Mutational analysis of a minibinder against ZnuA

The target was the high-affinity zinc uptake system protein ZnuA from Gammaproteobacteria.

Target sequence: MAEQSDKIKAQLAPFKEKGFFVFHDAYGYFNDAYGLKQMGYFTINPLVAPGAKTLAHIKEEIAEHRVNCLFAEPQFTPKVIESLAKGTAVNVGRLDPIGDGVELGANSYANFLQATADSYAQCLSK

Starting minibinder sequence: MTEKEQIIKYALFAFDNLFGKAKSKEDLEFGKFLMNRFLKRVKDKELRKIIKEKFEKKFKERWKNL

Predicted starting complex, target first:
């Protein structure tokens, strides 16, 4: 367990200065543990569309070239994320706050942590 | 770690992200939605009850302070 955490820290270390927005604010303890630069989020509740003020703020940060990734979620891939990224250098990634694809079992916690780390790295490495 | 311990640790970490950083009652309601979704994946009834009780306690504690 501690050995895996050190491996994830090393995996994500190159991306500590990379800015990103997540769809839901559901990754705080992970981001704190591994030093990732979450700039904000789109919405609190997936059943409620992001507000105009939130979208304007994200647009501003993209225009200032501060954003490397916008993270959608498999369950809630709103067209607004794709629209914001269109015509920009911003990459669209995927994060899953509860790891629906992770099989519950003897390795499920370790697999969830690694899947989250891989998802971050896949987008942030671009 | 046993299989049950792994599943409990997974559930606690995932939902600590939602409940421990919650800034509003809406955040907590979203976390409860995700908890219910996760509990449907847990087939062992005793394990499901243990996980549910832990999150209900944390939900109530956070609700009082928001």
């Amino acid at each position: 367990m501690a050995e895996q955490s050190d491996k994830i820290k090393a995996q994500l270390a190159p991306f500590k200065e990379k800015g990103f927005f997540v769809f839901h604010d559901a990754y705080g303890y992970f981001n704190d543990a591994y030093g990732l630069k979450q700039m904000g989020y789109f919405t609190i509740n997936p059943l409620v569309a992001p507000g105009a003020k939130t979208l304007a703020h994200i647009k501003e940060e993209i225009a200032e070239h501060r954003v490397n990734c916008l993270f959608a979620e498999p369950q809630f891939t709103p067209k607004v994320i794709e629209s914001l990224a269109k015509g920009t250098a911003v990459n669209v990634g995927r994060l899953d706050p509860i790891g629906d694809g992770v099989e519950l079992g003897a390795n499920s916690y370790a697999n969830f942590l690694q899947a989250t780390a891989d998802s971050y790295a896949q987008c942030l490495s671009k | 770690m046993t299989e049950k311990e792994q599943i409990i640790k997974y559930a606690l970490f995932a939902f600590d992200n939602l409940f421990g950083k919650a800034k509003s009652k809406e955040d907590l309601e979203f976390g409860k939605f995700l908890m219910n979704r996760f509990l449907k994946r847990v087939k062992d009834k005793e394990l499901r009850k243990i996980i549910k009780e832990k999150f209900e306690k944390k939900f109530k504690e956070r609700w009082k302070n928001l």

All structures and effects on binding were computed rather than measured, and may be mistaken.

1. K21G/D27E performed about as well in silico as the starting design, which remained the template. In helix 1, K21 had lain against target G28 and Y29 and formed a salt bridge with target D32; glycine only grazed target D25, with which binder K23 now paired. In helix 2, glutamate kept the contact of D27 with target I44. One charge pair may have replaced another.

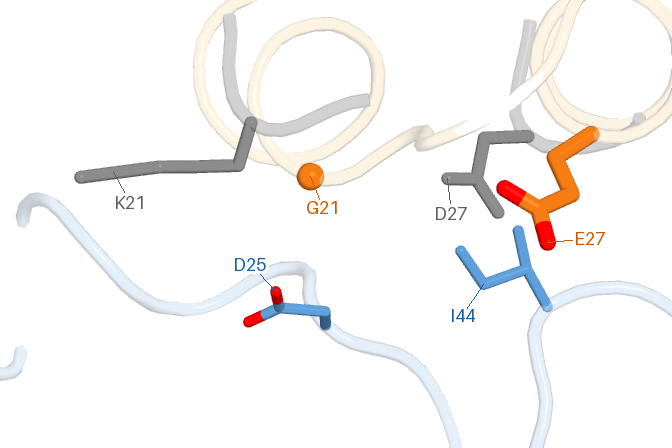
K21G/D27E near target D25 and I44, with the old binder overlaid on the new pose; in all close-ups, old side chains are gray, new ones orange and target residues blue. In every panel, a dashed line is a polar contact in that particular model; the text goes by what most predictions agree on, which may be fewer bonds.

2. F13Y/F30Y was predicted to boost binding and became the template. In helix 1, Y13 stayed among target Y29, Y109, F112 and L113 and hydrogen-bonded to the backbone of target F30, which phenylalanine had simply touched. In helix 2, Y30 remained against target H24 and P46 and added a hydrogen bond to target E73. Each hydroxyl apparently found a partner without displacing its ring, although their contributions were not separated.

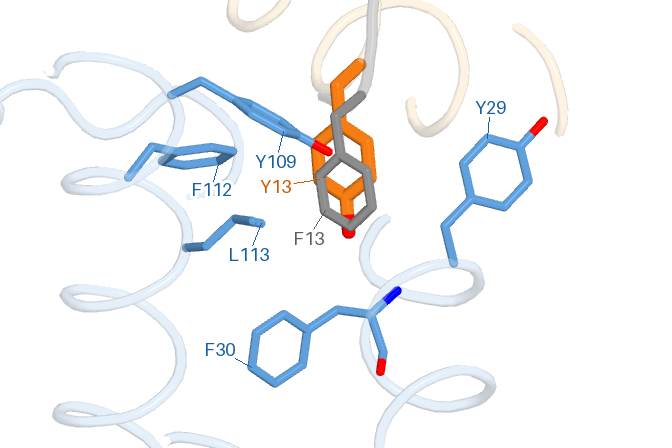
F13Y with target Y29, F30, Y109, F112 and L113.

3. Y13I/K21L underperformed the template in silico by a wide margin. Of the target residues around Y13, isoleucine reached only Y109, and binder N17 lost its hydrogen bonds to the backbone of target G28 and Y29. L21 rested on target D25, which the lysine had only brushed. A short, branched side chain probably underfilled the aromatic site, though leucine beside a carboxylate may also have been unfavorable.

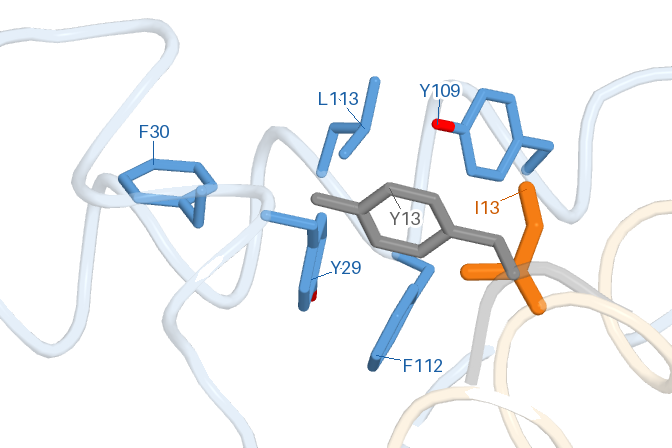
Y13I with target Y29, F30, Y109, F112 and L113.

4. N17R/Y30F was predicted to diminish binding severely, and the mutant could not be placed reliably on the target. In the template, N17 of helix 1 had lain against target A26 and Y29 and hydrogen-bonded to the backbone of G28 and Y29, while Y30 had bonded to target E73. Because the starting design had tolerated phenylalanine at 30, the long, charged arginine replacing a compact amide was the likelier cause.

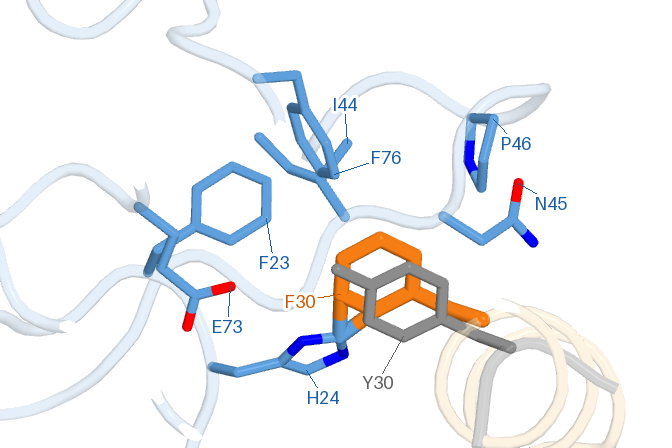
Y30F with target F23, H24, I44, N45, P46, E73 and F76.

5. K21G/E26Y outperformed the template in silico and replaced it. In helix 2, E26 had scarcely reached target N45, whereas tyrosine lay against it. Position 21 made only a glancing contact with target D25 before and after. The ring's broader surface plausibly helped, but a benefit from glycine could not be excluded.

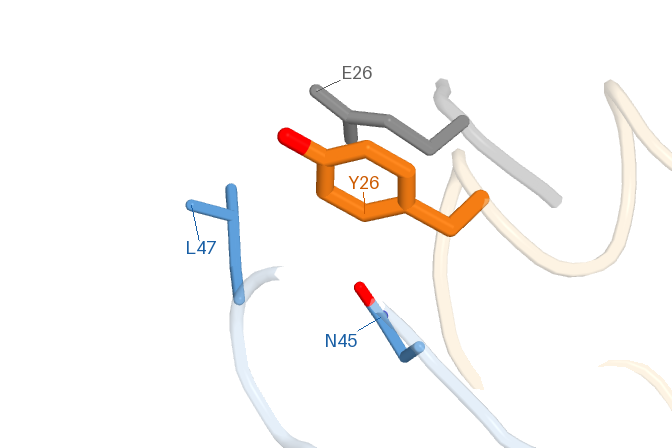
E26Y with target N45 and L47.

6. The single mutation I7W was predicted to diminish binding. In helix 1, tryptophan touched target L104 just as isoleucine had, and found no further partner. Binder Y10 lost contact with target V102, and binder R41 traded a hydrogen bond to the backbone of target I98 for one to that of D100. The bulky indole may have disturbed its neighbors' fit along this target loop.

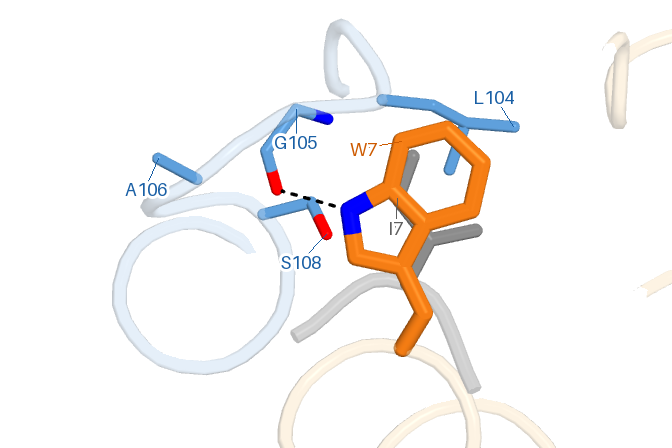
I7W with target L104, G105, A106 and S108.

7. With K9F/Y13A, the mutant underperformed heavily in silico. Both positions lay in helix 1, where F9 merely kept the lysine's contact with target Y109. A13 also touched Y109 but gave up target Y29, F112 and L113, and binder N17 lost its contacts with target A26, Y27 and G28. Together with mutant 3, this suggested that a ring at 13 both filled a hydrophobic site and helped seat N17.

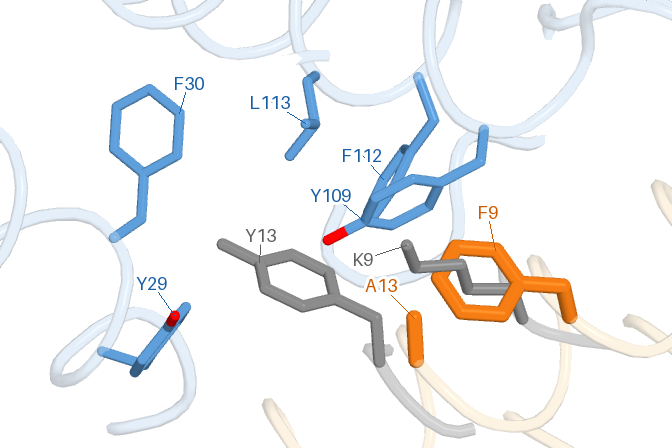
K9F/Y13A with target Y29, F30, Y109, F112 and L113.

8. G20D/K23R was predicted to boost binding, and both mutations were carried forward. G20, late in helix 1, had made no persistent contact; aspartate touched and hydrogen-bonded to target Y29. In the loop between the helices, R23 preserved the lysine's salt bridge with target D25 and also lay against and hydrogen-bonded to target Y41, as its broad guanidinium group would allow. Binder S24 gained a hydrogen bond to the backbone of target I44. This wider polar network probably explained the gain.

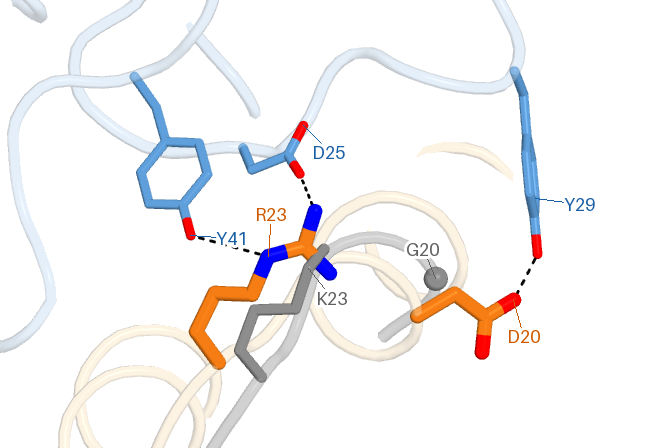
G20D/K23R with target D25, Y29 and Y41.

9. L18W/D20E left predicted binding essentially unchanged and was not adopted. In helix 1, W18 added target H24 to the leucine's contacts with A26 and P97. The longer E20 still touched target Y29 but no longer hydrogen-bonded to it, and the bonds from binder S24 to target I44 and binder Y30 to target E73 disappeared. Extra surface may have offset the lost polar contacts.

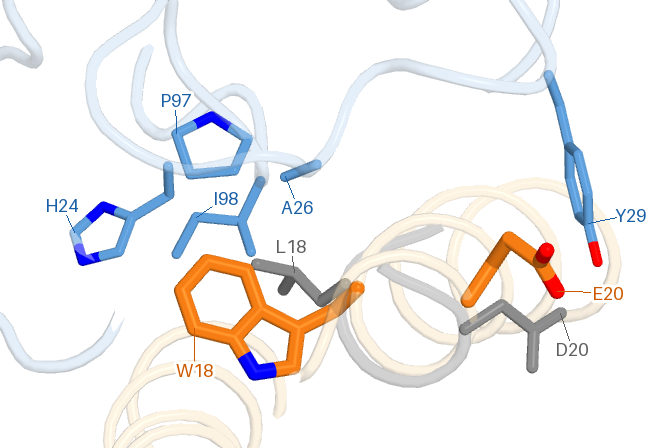
L18W/D20E with target H24, A26, Y29, P97 and I98.

10. A large drop in binding was predicted for S24L. The loop serine had hydrogen-bonded to the backbone of target I44, whereas leucine made no lasting target contact, and binder L18 lost target P97. Mutant 9 had lacked the same hydrogen bond at no net cost, so its loss was probably only part of the explanation. A small, polar residue may also have supported the loop's shape.

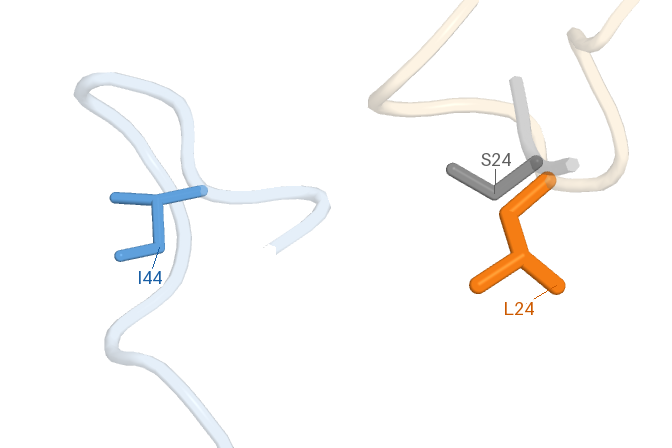
S24L with target I44.

11. R37Y/R41P strongly underperformed the template in silico. In helix 2, R37 had touched target Q75 and formed a salt bridge with D100, while R41 had lain against target D100 and L104 and hydrogen-bonded to the backbone of G99 and V102. Y37 contacted only target I98, and P41 just grazed L104. The mutant thus removed positive charges and hydrogen-bond donors facing an acidic loop, and proline may also have distorted the helix.

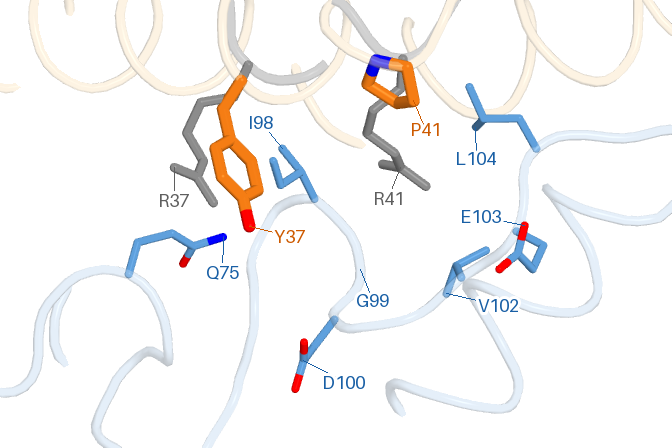
R37Y/R41P with target Q75, I98, G99, D100, V102, E103 and L104.

12. G21A was predicted to diminish binding. Alanine made fuller contact with target D25 than glycine had, but binder L18, R23 and S24 lost their respective contacts with target P97, Y41 and I44. At the end of helix 1, glycine may have allowed a close approach or a backbone turn that even a methyl group hindered.

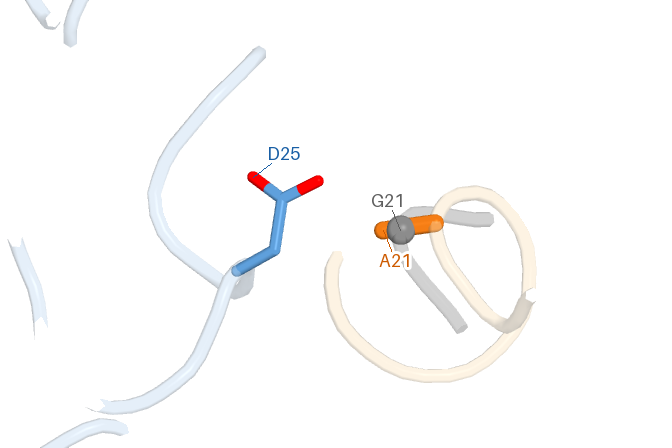
G21A with target D25.

13. In silico, D27Y/Y30T underperformed the template. In helix 2, D27 had only skimmed target H24 and I44; tyrosine lay against H24 and D25 and hydrogen-bonded to the D25 backbone. T30 kept target H24 and P46 and added F76, but lost the hydrogen bond to E73. Binder R23 and L34 also lost target Y41 and P97, respectively. The new contacts apparently failed to compensate, though neither mutation was tested alone.

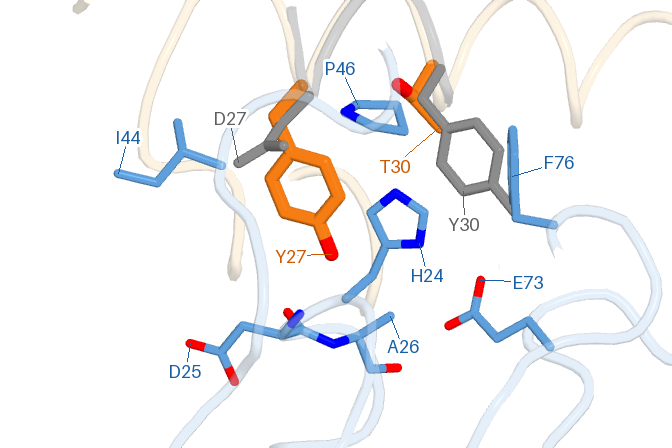
D27Y/Y30T with target H24, D25, A26, I44, P46, E73 and F76.

14. Y13F/Y26E, which restored two starting residues, was predicted to diminish binding. F13 still occupied the aromatic site but could not hydrogen-bond to the backbone of target F30. Y26 had spread over target N45, P46 and L47, whereas glutamate found no stable partner, and binder S24 lost its bond to target I44. Either the missing hydroxyl at 13 or the missing ring at 26 could have been responsible.

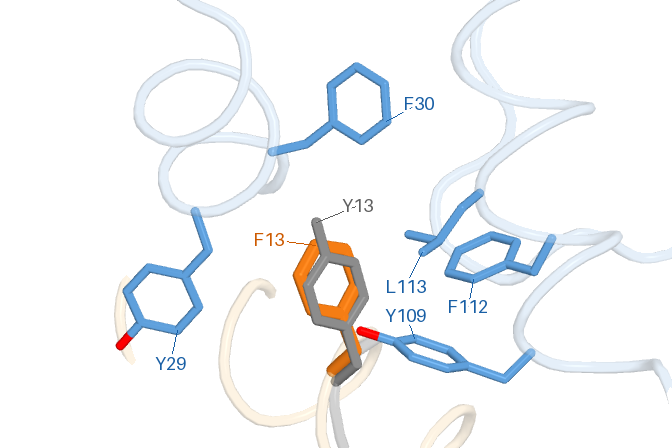
Y13F with target Y29, F30, Y109, F112 and L113.

15. The mutant Y10E/Y13F greatly underperformed in silico. In helix 1, Y10 had hydrogen-bonded to the backbone of target I98 and G99 and nestled among I98, V102, L104, S108, Y109 and F112. Glutamate retained only S108, Y109 and F112, placing a charge in largely hydrophobic surroundings. F13 again lacked the bond to target F30. Since mutant 14 had carried Y13F with a milder penalty, Y10E probably accounted for much of the loss.

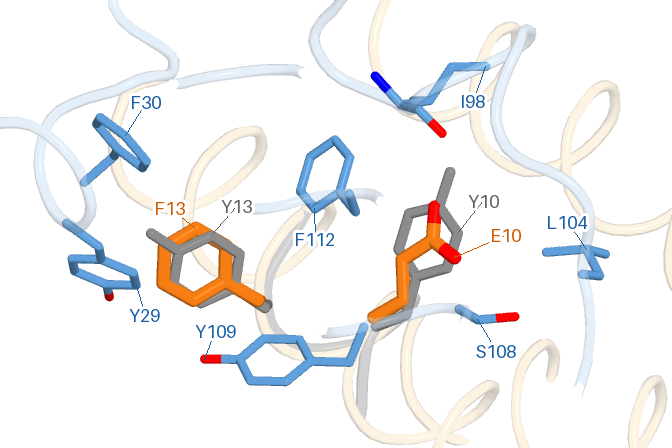
Y10E/Y13F with target Y29, F30, I98, L104, S108, Y109 and F112.

16. G21K/Y26E, reversing the mutations of mutant 5, was predicted to diminish binding. K21 only brushed target D25 and G28, while E26 exchanged the tyrosine's coverage of target N45, P46 and L47 for a marginal contact with N45. Binder L18 and S24 lost target P97 and I44, as with G21A. The result fitted a preference for both glycine at 21 and a ring at 26, without separating them.

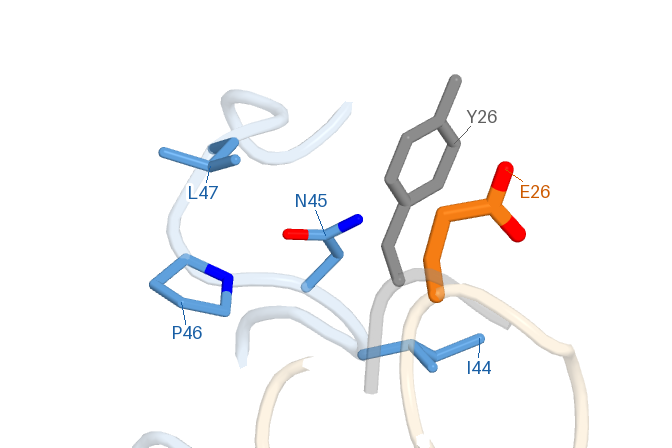
Y26E with target I44, N45, P46 and L47.

17. F15A outperformed the template in silico and was retained. In helix 1, phenylalanine had touched target I98, whereas alanine made no consistent contact, and binder A14 lost target F112. The contacts did not explain the improvement; relief of crowding was one possibility.

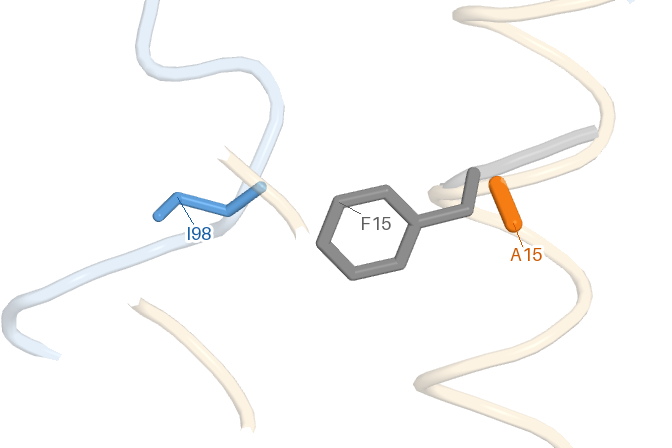
F15A with target I98.

Mutant 17 was the best design overall, carrying F13Y/F15A/G20D/K21G/K23R/E26Y/F30Y. It far outperformed the starting design in silico, and its interface was modelled with confidence.

Final minibinder sequence: MTEKEQIIKYALYAADNLFDGARSKYDLEYGKFLMNRFLKRVKDKELRKIIKEKFEKKFKERWKNL

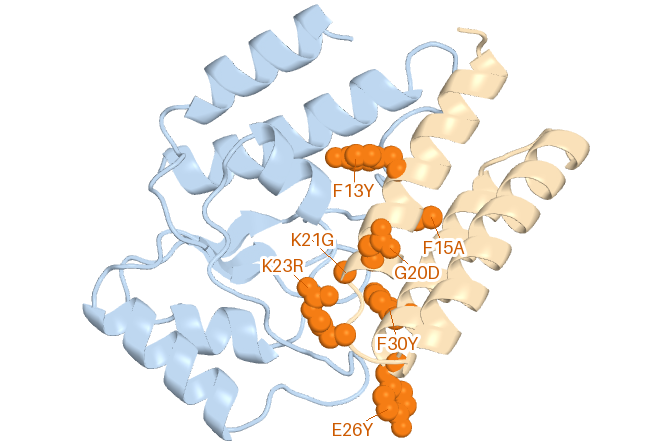
The final complex, with the target pale blue, the binder pale orange and side chains that differ from the starting design shown as orange spheres.

Overall, the predictions favored a helix 1 that joined aromatic packing to hydrogen bonds with the target's backbone. Binder position 10 suited tyrosine, reaching target I98 and G99, as did position 13, among target Y29, Y109, F112 and L113. Position 17 suited a compact amide beside target G28 and Y29. Around the binder's turn, the favored set was D20 against target Y29, glycine at 21, R23 against target D25 and Y41, and serine at 24 beside target I44. In helix 2, it was tyrosine at 26 over target N45, tyrosine at 30 against target H24 and P46 (its bond to E73 was absent from the final model), and arginines at 37 and 41 facing the target's D100 loop.

The predictions disfavored added bulk at binder positions 7, 21 and 24, and preferred alanine to phenylalanine at 15, each shown by a single mutation. Paired mutations argued, less directly, against glutamate at 10 or 26, a non-aromatic residue at 13, arginine at 17, and replacing the arginines at 37 and 41 with tyrosine and proline.